# Editing a nanobody against a bacterial TatD-related DNase

A lone histidine sits at the end of a short strand in this site on a bacterial TatD-related DNase, near a helix bearing both hydrophobic and charged side chains.

Target sequence: MPIVLHAVYEAADIVCDLLEKYKVSRAHFHWFKGSDETMKRMMRNGYYISITPDVLHKEKIRKIVSYYPLEYMMVETDGPWEFQEDVITHPRMIREVLKEISSIKNISIDKVAKTIYENTSQFYLKG

Starting nanobody: DVQLVESGGGLVQAGGSLRLSCAASGFTFRSPYMYWGRQAPGKGREWVSGIDEDDGTIAYASSVKGRFTISRDNAKNTLYLQMNNLKPEDTALYYCVKLTLSRDSRGNVISITDYWGQGTQVTVSS

Modelled complex:
């Protein structure tokens, strides 16, 4: 089942250590902030990250979107962490996040939306 | 459910010491890792120190190494942070985090969950 994690900076590396130690290959980082090296490690391991509305306002989050592969991104709002219905509950905000990802990646918004939908479906529905 | 309660914060002069406690209670899965984090006013969260519950490996952020000591009392399910030679830059809300594992019937790890305390304030005056 999905693994939802909160990891920033050195804690992100410790979470990666644990995931590798226990051979957990399918992980989803709900909150992530960290170094380029940590991002490369996460990309090598195929971990997913969430992009929130912070991408609209915070340069650090915009840099993460620029570096991280779209194929390992999901989107969500700033709502309660236990809710996984962001698309249904906050459709306008989710669309603004997708639009911003489209701008940063220079990929059409339709392709961005399709890829993120497939990422979410593959991770949560395929197990 | 896991509940974490931090204590031991307060106001202290620069150069002083404080000892923080984090008491864990409630139904738990086995914990592989616990750590202290902090958040200064208007700043992002910062990992401070952690301990691997399996092999006892301890790590510190470079900003606190040599001044802070993490320890754990497994019988009391309590994590400690001894903070010496405190500096105004150490002023922050300090919180503990407990990582727990869930396993399937075959013993494979299927979930890692983090639990957070509300934090305890440390204020270091110059």
């Amino acid at each position: 089942m999905p693994i939802v994690l909160h990891a920033v900076y050195e804690a992100a590396d410790i979470v990666c250590d644990l995931l590798e130690k226990y051979k957990v290959s399918r992980a989803h980082f709900h909150w992530f902030k960290g170094s380029d090296e940590t991002m490369k490690r996460m990309m090598r391991n195929g971990y997913y990250i969430s992009i929130t509305p912070d991408v609209l306002h915070k340069e650090k989050i915009r840099k993460i979107v620029s570096y991280y592969p779209l194929e390992y991104m999901m989107v969500e709002t700033d709502g309660p962490w236990e809710f996984q219905e962001d698309v249904i509950t906050h459709p306008r905000m989710i669309r603004e996040v997708l639009k911003e990802i489209s701008s940063i990646k220079n990929i059409s918004i339709d392709k961005v939306a399709k890829t993120i939908y497939e990422n979410t479906s593959q991770f949560y529905l395929k197990g | 459910d896991v509940q974490l309660v931090e204590s031991g914060g307060g106001l202290v002069q620069a150069g002083g010491s404080l000892r923080l406690s984090c008491a864990a209670s409630g139904f738990t899965f086995r914990s592989p890792y616990m750590y202290w984090g902090r958040q200064a006013p208007g700043k992002g969260r910062e990992w401070v120190s952690g301990i691997d519950e399996d092999d006892g490996t301890i790590a510190y952020a470079s900003s606190v190494k040599g001044r802070f000591t993490i320890s754990r009392d497994n019988a009391k399910n309590t994590l400690y942070l001894q903070m010496n030679n405190l500096k105004p830059e150490d002023t922050a809300l300090y919180y503990c985090v407990k990582l727990t594992l869930s396993r399937d019937s075959r013993g494979n790890v299927i979930s890692i969950t983090d639990y957070w305390g509300q934090g305890t304030q440390v204020t270091v005056s110059s």

Numbering is sequential along each chain, not by an antibody scheme. All structures and outcomes here are computed predictions, not laboratory measurements.

## Pro32 to Glu

How does the starting nanobody fare with glutamate at this CDR1 position? The mutant ranks worse and is dropped. Pro32 rests against target Leu18, whereas the mutant cannot be placed reliably. A charge probably suits this hydrophobic neighbour poorly.

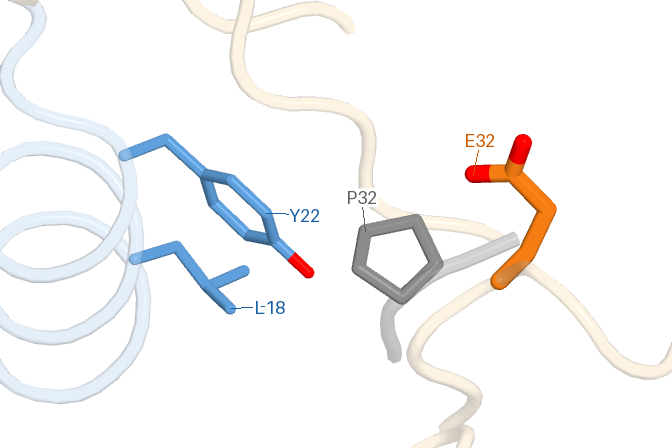
Pro32 to Glu on the earlier pose, with the old side chain gray, the new one orange, and target Leu18 and Tyr22 blue. Dashes in these pictures mark polar contacts in a single prediction; a bond that most other predictions lack is treated as absent in the text.

## Gly107 to Arg and Ser111 to Glu

What comes of adding these charges to CDR3? The result is a predicted gain, and both edits are kept. Position 107 has no stable target contact before or after. Ser111 grazes target Ile3, and Glu111 also grazes Val4.

The pose shifts: binder Tyr35 gains a hydrogen bond to target Glu10, and Tyr35 and Leu99 replace binder Trp47 against target Ile14. Binder Leu101 and Val109 leave target Tyr22. The benefit may lie in this rearrangement, but neither edit can be credited alone.

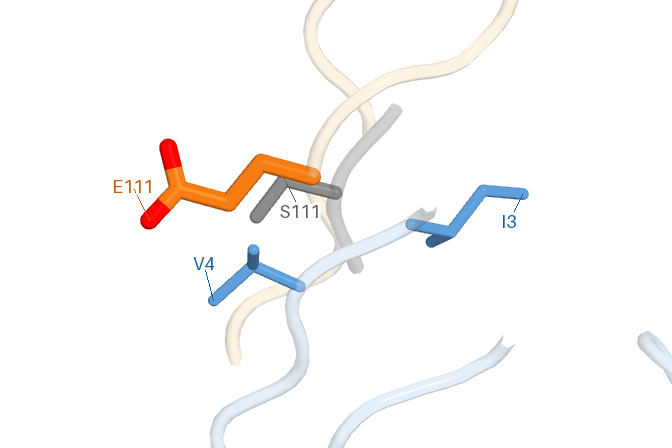
Ser111 to Glu on the new pose, beside target Ile3 and Val4.

## Asp52 to Tyr and Ile110 to Val

What if CDR2 takes a tyrosine and CDR3 a valine? The pair is expected to hurt and is discarded. Asp52 forms a salt bridge with target Lys21, and Ile110 pairs its backbone with target Val4. The mutant has no dependable pose. Since valine can make the same backbone bond, the lost charge is the likelier cause.

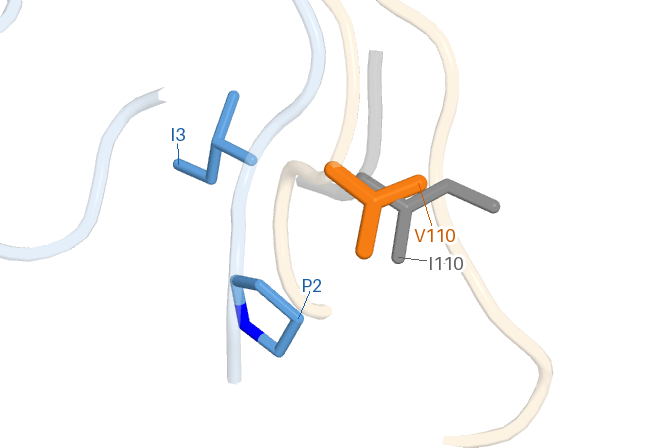
Ile110 to Val on the earlier pose, near target Pro2 and Ile3.

## Asp52 to Arg and Asp54 to His

Can arginine and histidine replace these CDR2 acids? The mutant ranks far worse than the best design so far, and its placement is uncertain. It gives up the salt bridge from Asp52 to target Lys21 and the hydrogen bond from Asp54 to target Tyr22. Arginine may also repel the lysine.

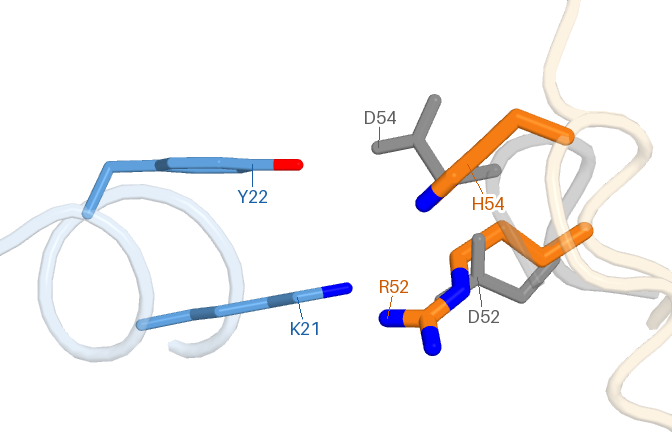
Asp52 to Arg and Asp54 to His on the earlier pose, by target Lys21 and Tyr22.

## Asp114 to Glu

Does lengthening this CDR3 acid matter? It is predicted to diminish binding, so aspartate stays. Asp114 hydrogen-bonds to target His6 and the Val8 backbone and packs against Ala7 and Ala11. Glu114 only brushes this area, and binder Ile110 loses its backbone bond to target Val4. The extra methylene plausibly spoils a close fit.

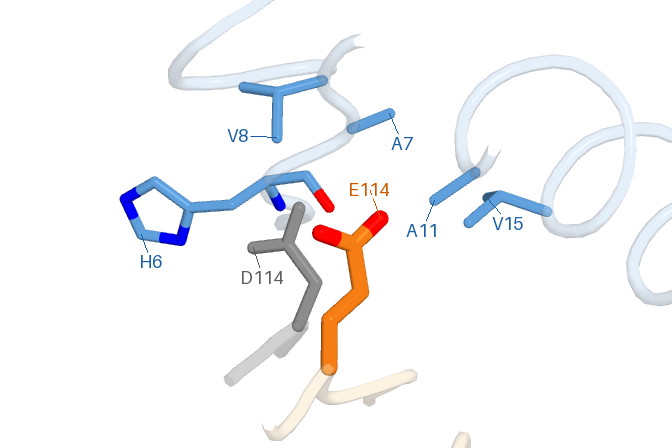
Asp114 to Glu among target His6, Ala7, Val8, Ala11 and Val15.

## Tyr35 to Trp and Leu99 to Met

How do tryptophan in CDR1 and methionine in CDR3 fare together? They bring a large predicted loss and are dropped. Tyr35 hydrogen-bonds to target Glu10 and the Ala11 backbone, while Leu99 lies against target Ile14 and Val15. No convincing pose emerges for the mutant. The bulkier ring may not fit, though methionine could also be responsible.

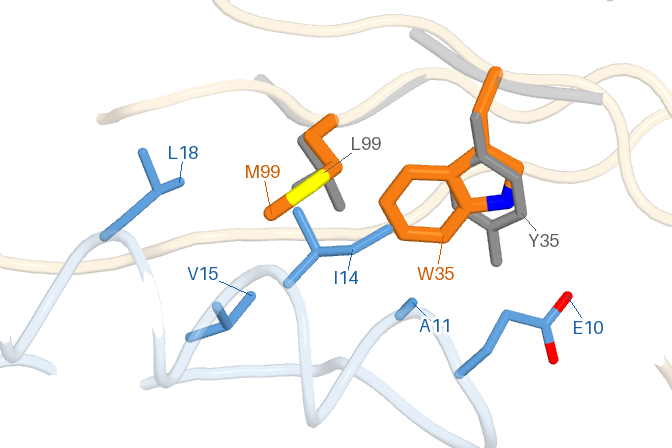
Tyr35 to Trp and Leu99 to Met on the earlier pose, with target Glu10, Ala11, Ile14 and Val15.

## Ile110 to Ala

What does trimming this CDR3 side chain do? It is predicted to be neutral, and isoleucine remains. Ala110 keeps the backbone bond to target Val4, adds one to Pro2 and touches Met1, while packing along the target helix is reshuffled. The backbone seems to matter more here than the side chain.

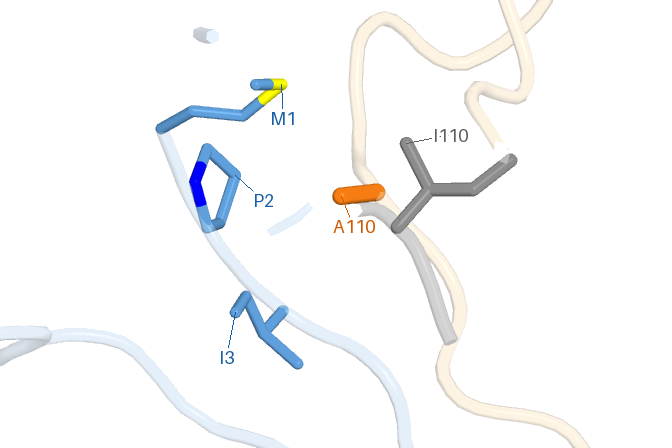
Ile110 to Ala beside target Met1, Pro2 and Ile3.

## Asp54 to Asn and Asp114 to Val

What happens when CDR2 and CDR3 each lose a charge? The pair is predicted to be strongly deleterious and is rejected. Asp54 hydrogen-bonds to target Tyr22, and Asp114 to target His6 and Val8, but the mutant has no trustworthy pose. Valine's lack of a polar side chain may contribute, although the edits are not separated.

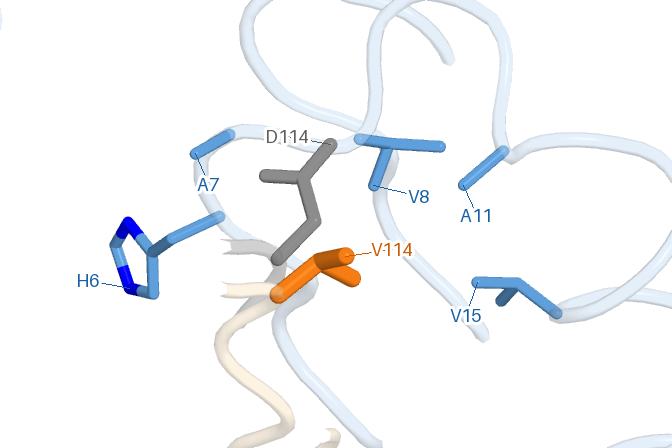
Asp114 to Val with target His6, Ala7, Val8, Ala11 and Val15.

## Ile112 to Leu

Does moving a methyl branch in CDR3 change anything? It is predicted to boost binding, and the mutant becomes the best design so far. Both residues pack against target Leu5 and pair backbones with Val4, though leucine lacks the backbone bond to His6.

Elsewhere, binder Tyr33 reaches target Leu18, binder Arg45 shifts from target Tyr9 to Glu10, and binder Trp47 replaces Tyr35 and Leu99 at target Ile14. The local contacts do not explain the gain, which may reflect this resettling.

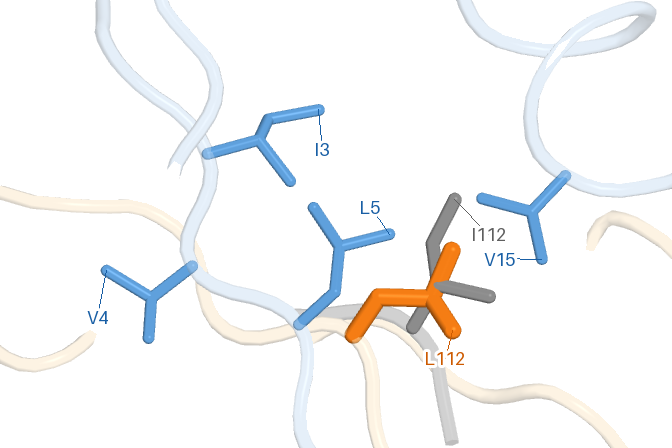
Ile112 to Leu with target Ile3, Val4, Leu5 and Val15.

## Tyr33 to Lys and Arg106 to Tyr

What follows from lysine in CDR1 and tyrosine in CDR3? The mutant ranks far worse and is set aside. Tyr33 covers target Ile14 and Leu18, while Arg106 has no lasting contact. The mutant cannot be positioned with confidence, perhaps because a charged chain replaces a ring on a hydrophobic patch.

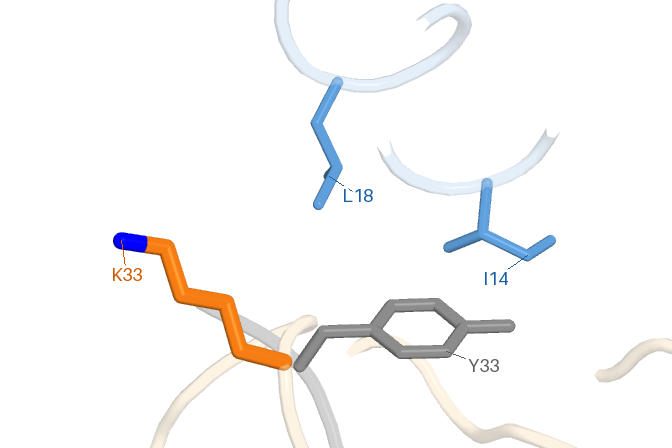
Tyr33 to Lys on the earlier pose, facing target Ile14 and Leu18.

## Thr57 to Ser and Ile110 to Leu

Do these conservative edits in CDR2 and CDR3 make a difference? The mutant ranks about the same, and neither is adopted. Position 57 makes no steady contact either way. Leu110, like isoleucine, lies against target Met1 and Ile3 and pairs backbones with Pro2 and Val4, again suggesting a tolerant position.

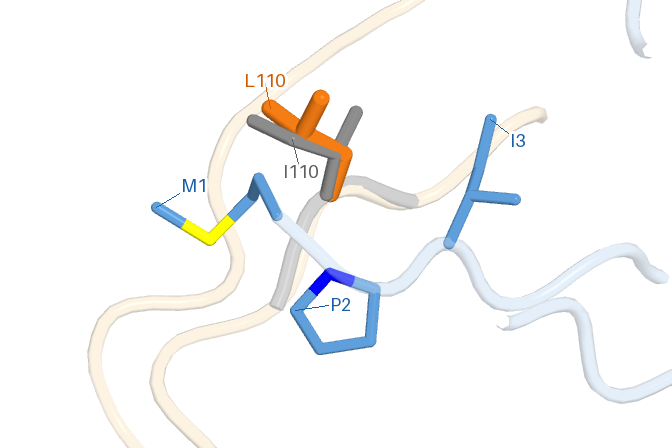
Ile110 to Leu beside target Met1, Pro2 and Ile3.

## Arg107 to Gly and Leu112 to Ile

What if these CDR3 positions return to their starting residues? The reversal is expected to hurt greatly, so Arg107 and Leu112 stay. In the best design so far, Arg107 forms a salt bridge with target Glu82, and Leu112 engages target Val4 and Leu5. The mutant lacks a reliable pose. Undoing the favourable leucine edit probably explains part of the loss, and removing arginine may add to it.

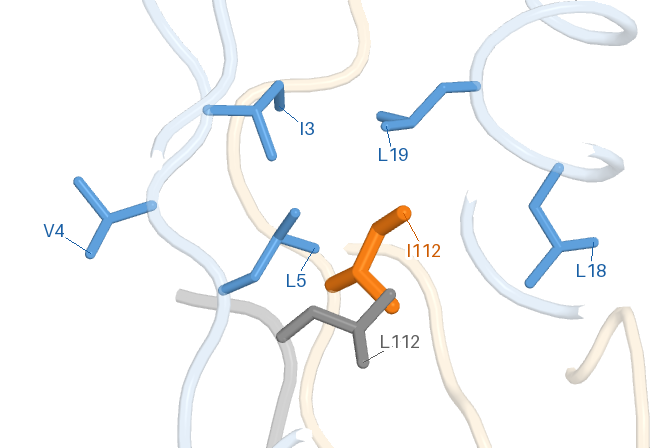
Leu112 to Ile with target Ile3, Val4, Leu5, Leu18 and Leu19.

## Tyr33 to Phe

How does this CDR1 ring do without its hydroxyl? The edit is a predicted loss, and tyrosine is retained. Tyr33 contacts target Ile14 and Leu18, but Phe33 reaches only Ile14. No hydrogen bond to the target is lost, so the hydroxyl may extend or position the ring's contact.

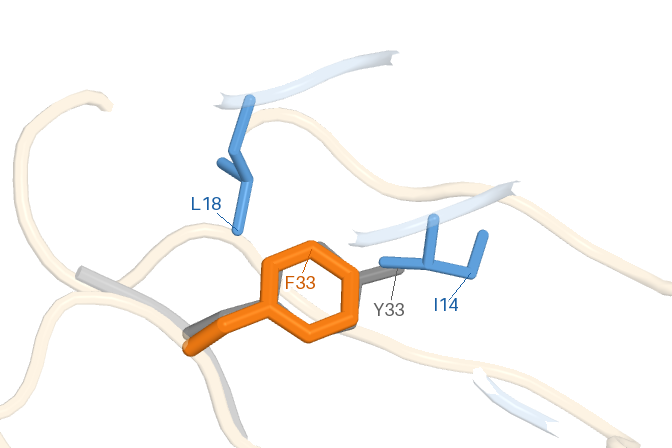
Tyr33 to Phe near target Ile14 and Leu18.

## Asp54 to Val

Can a hydrophobic residue stand in for this CDR2 acid? Predicted binding is essentially unchanged, and aspartate stays. Val54 packs against target Tyr22 instead of hydrogen-bonding to it, and binder Asp52 takes over that bond, which may compensate. Binder Tyr35 and Tyr95 also lose their hydrogen bonds to target Glu10.

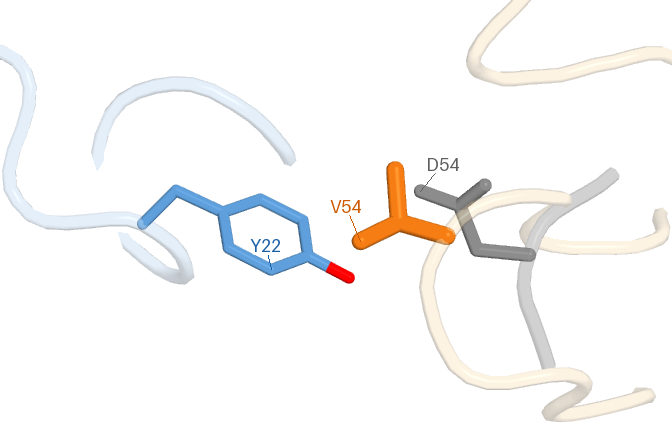
Asp54 to Val next to target Tyr22.

## Asp114 to Pro

What does proline do at this CDR3 position? It is predicted to be beneficial and is kept. By now Asp114 only skims target Ala7, so there is little to lose, and Pro114 packs against target His6. Proline's ring may also steady the backbone in a way that glutamate and valine cannot.

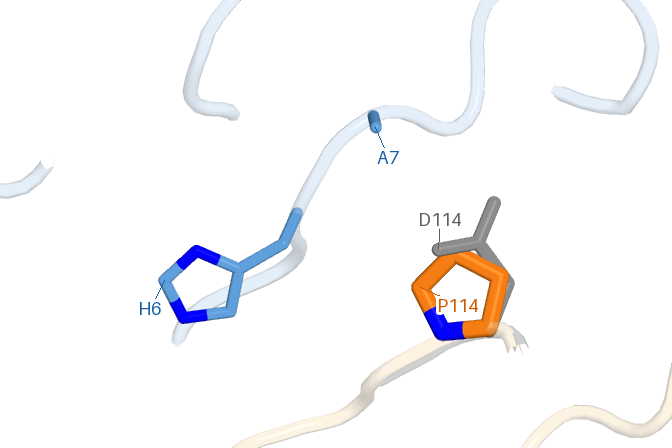
Asp114 to Pro beside target His6 and Ala7.

## What this target wants from a binder

The best design overall combines Gly107 to Arg, Ser111 to Glu, Ile112 to Leu and Asp114 to Pro. It ranks far better than the start, with moderate confidence in its predicted interface.

Final sequence: DVQLVESGGGLVQAGGSLRLSCAASGFTFRSPYMYWGRQAPGKGREWVSGIDEDDGTIAYASSVKGRFTISRDNAKNTLYLQMNNLKPEDTALYYCVKLTLSRDSRRNVIELTPYWGQGTQVTVSS

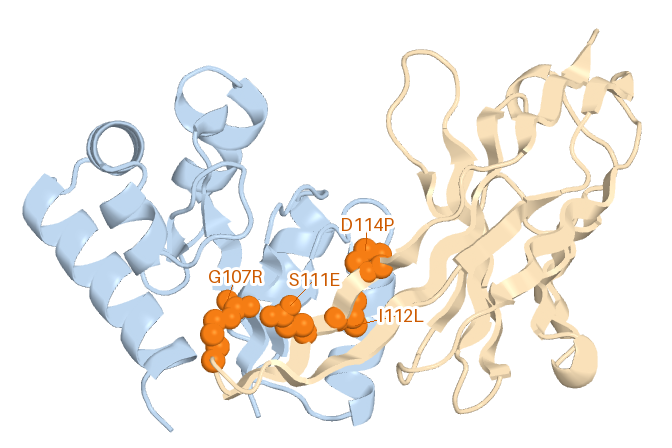
The final complex, with the target pale blue, the binder pale orange and the changed side chains as orange spheres.

The predictions favor a CDR3 that pairs its backbone with the target from Pro2 to His6. Binder position 110 accepts alanine, leucine or isoleucine, while 112 prefers leucine against target Leu5 and 114 prefers proline against target His6. Binder Arg107 and Glu111 are favored as a pair, ending up against target Tyr124 and hydrogen-bonded to target His6, respectively.

Along the helix, the predictions favor binder Tyr33 over target Ile14 and Leu18, binder Tyr35 with framework Arg45, Trp47 and Tyr95 around target Glu10, and an acidic CDR2 facing target Lys21. Binder Asp52 appears worth preserving, whereas position 54 tolerates valine.

They disfavor glutamate at binder positions 32 and 114 and phenylalanine at 33. Replacing Asp52, Tyr35 or Leu99, or putting lysine at 33, also looks risky, though that evidence comes only from paired edits.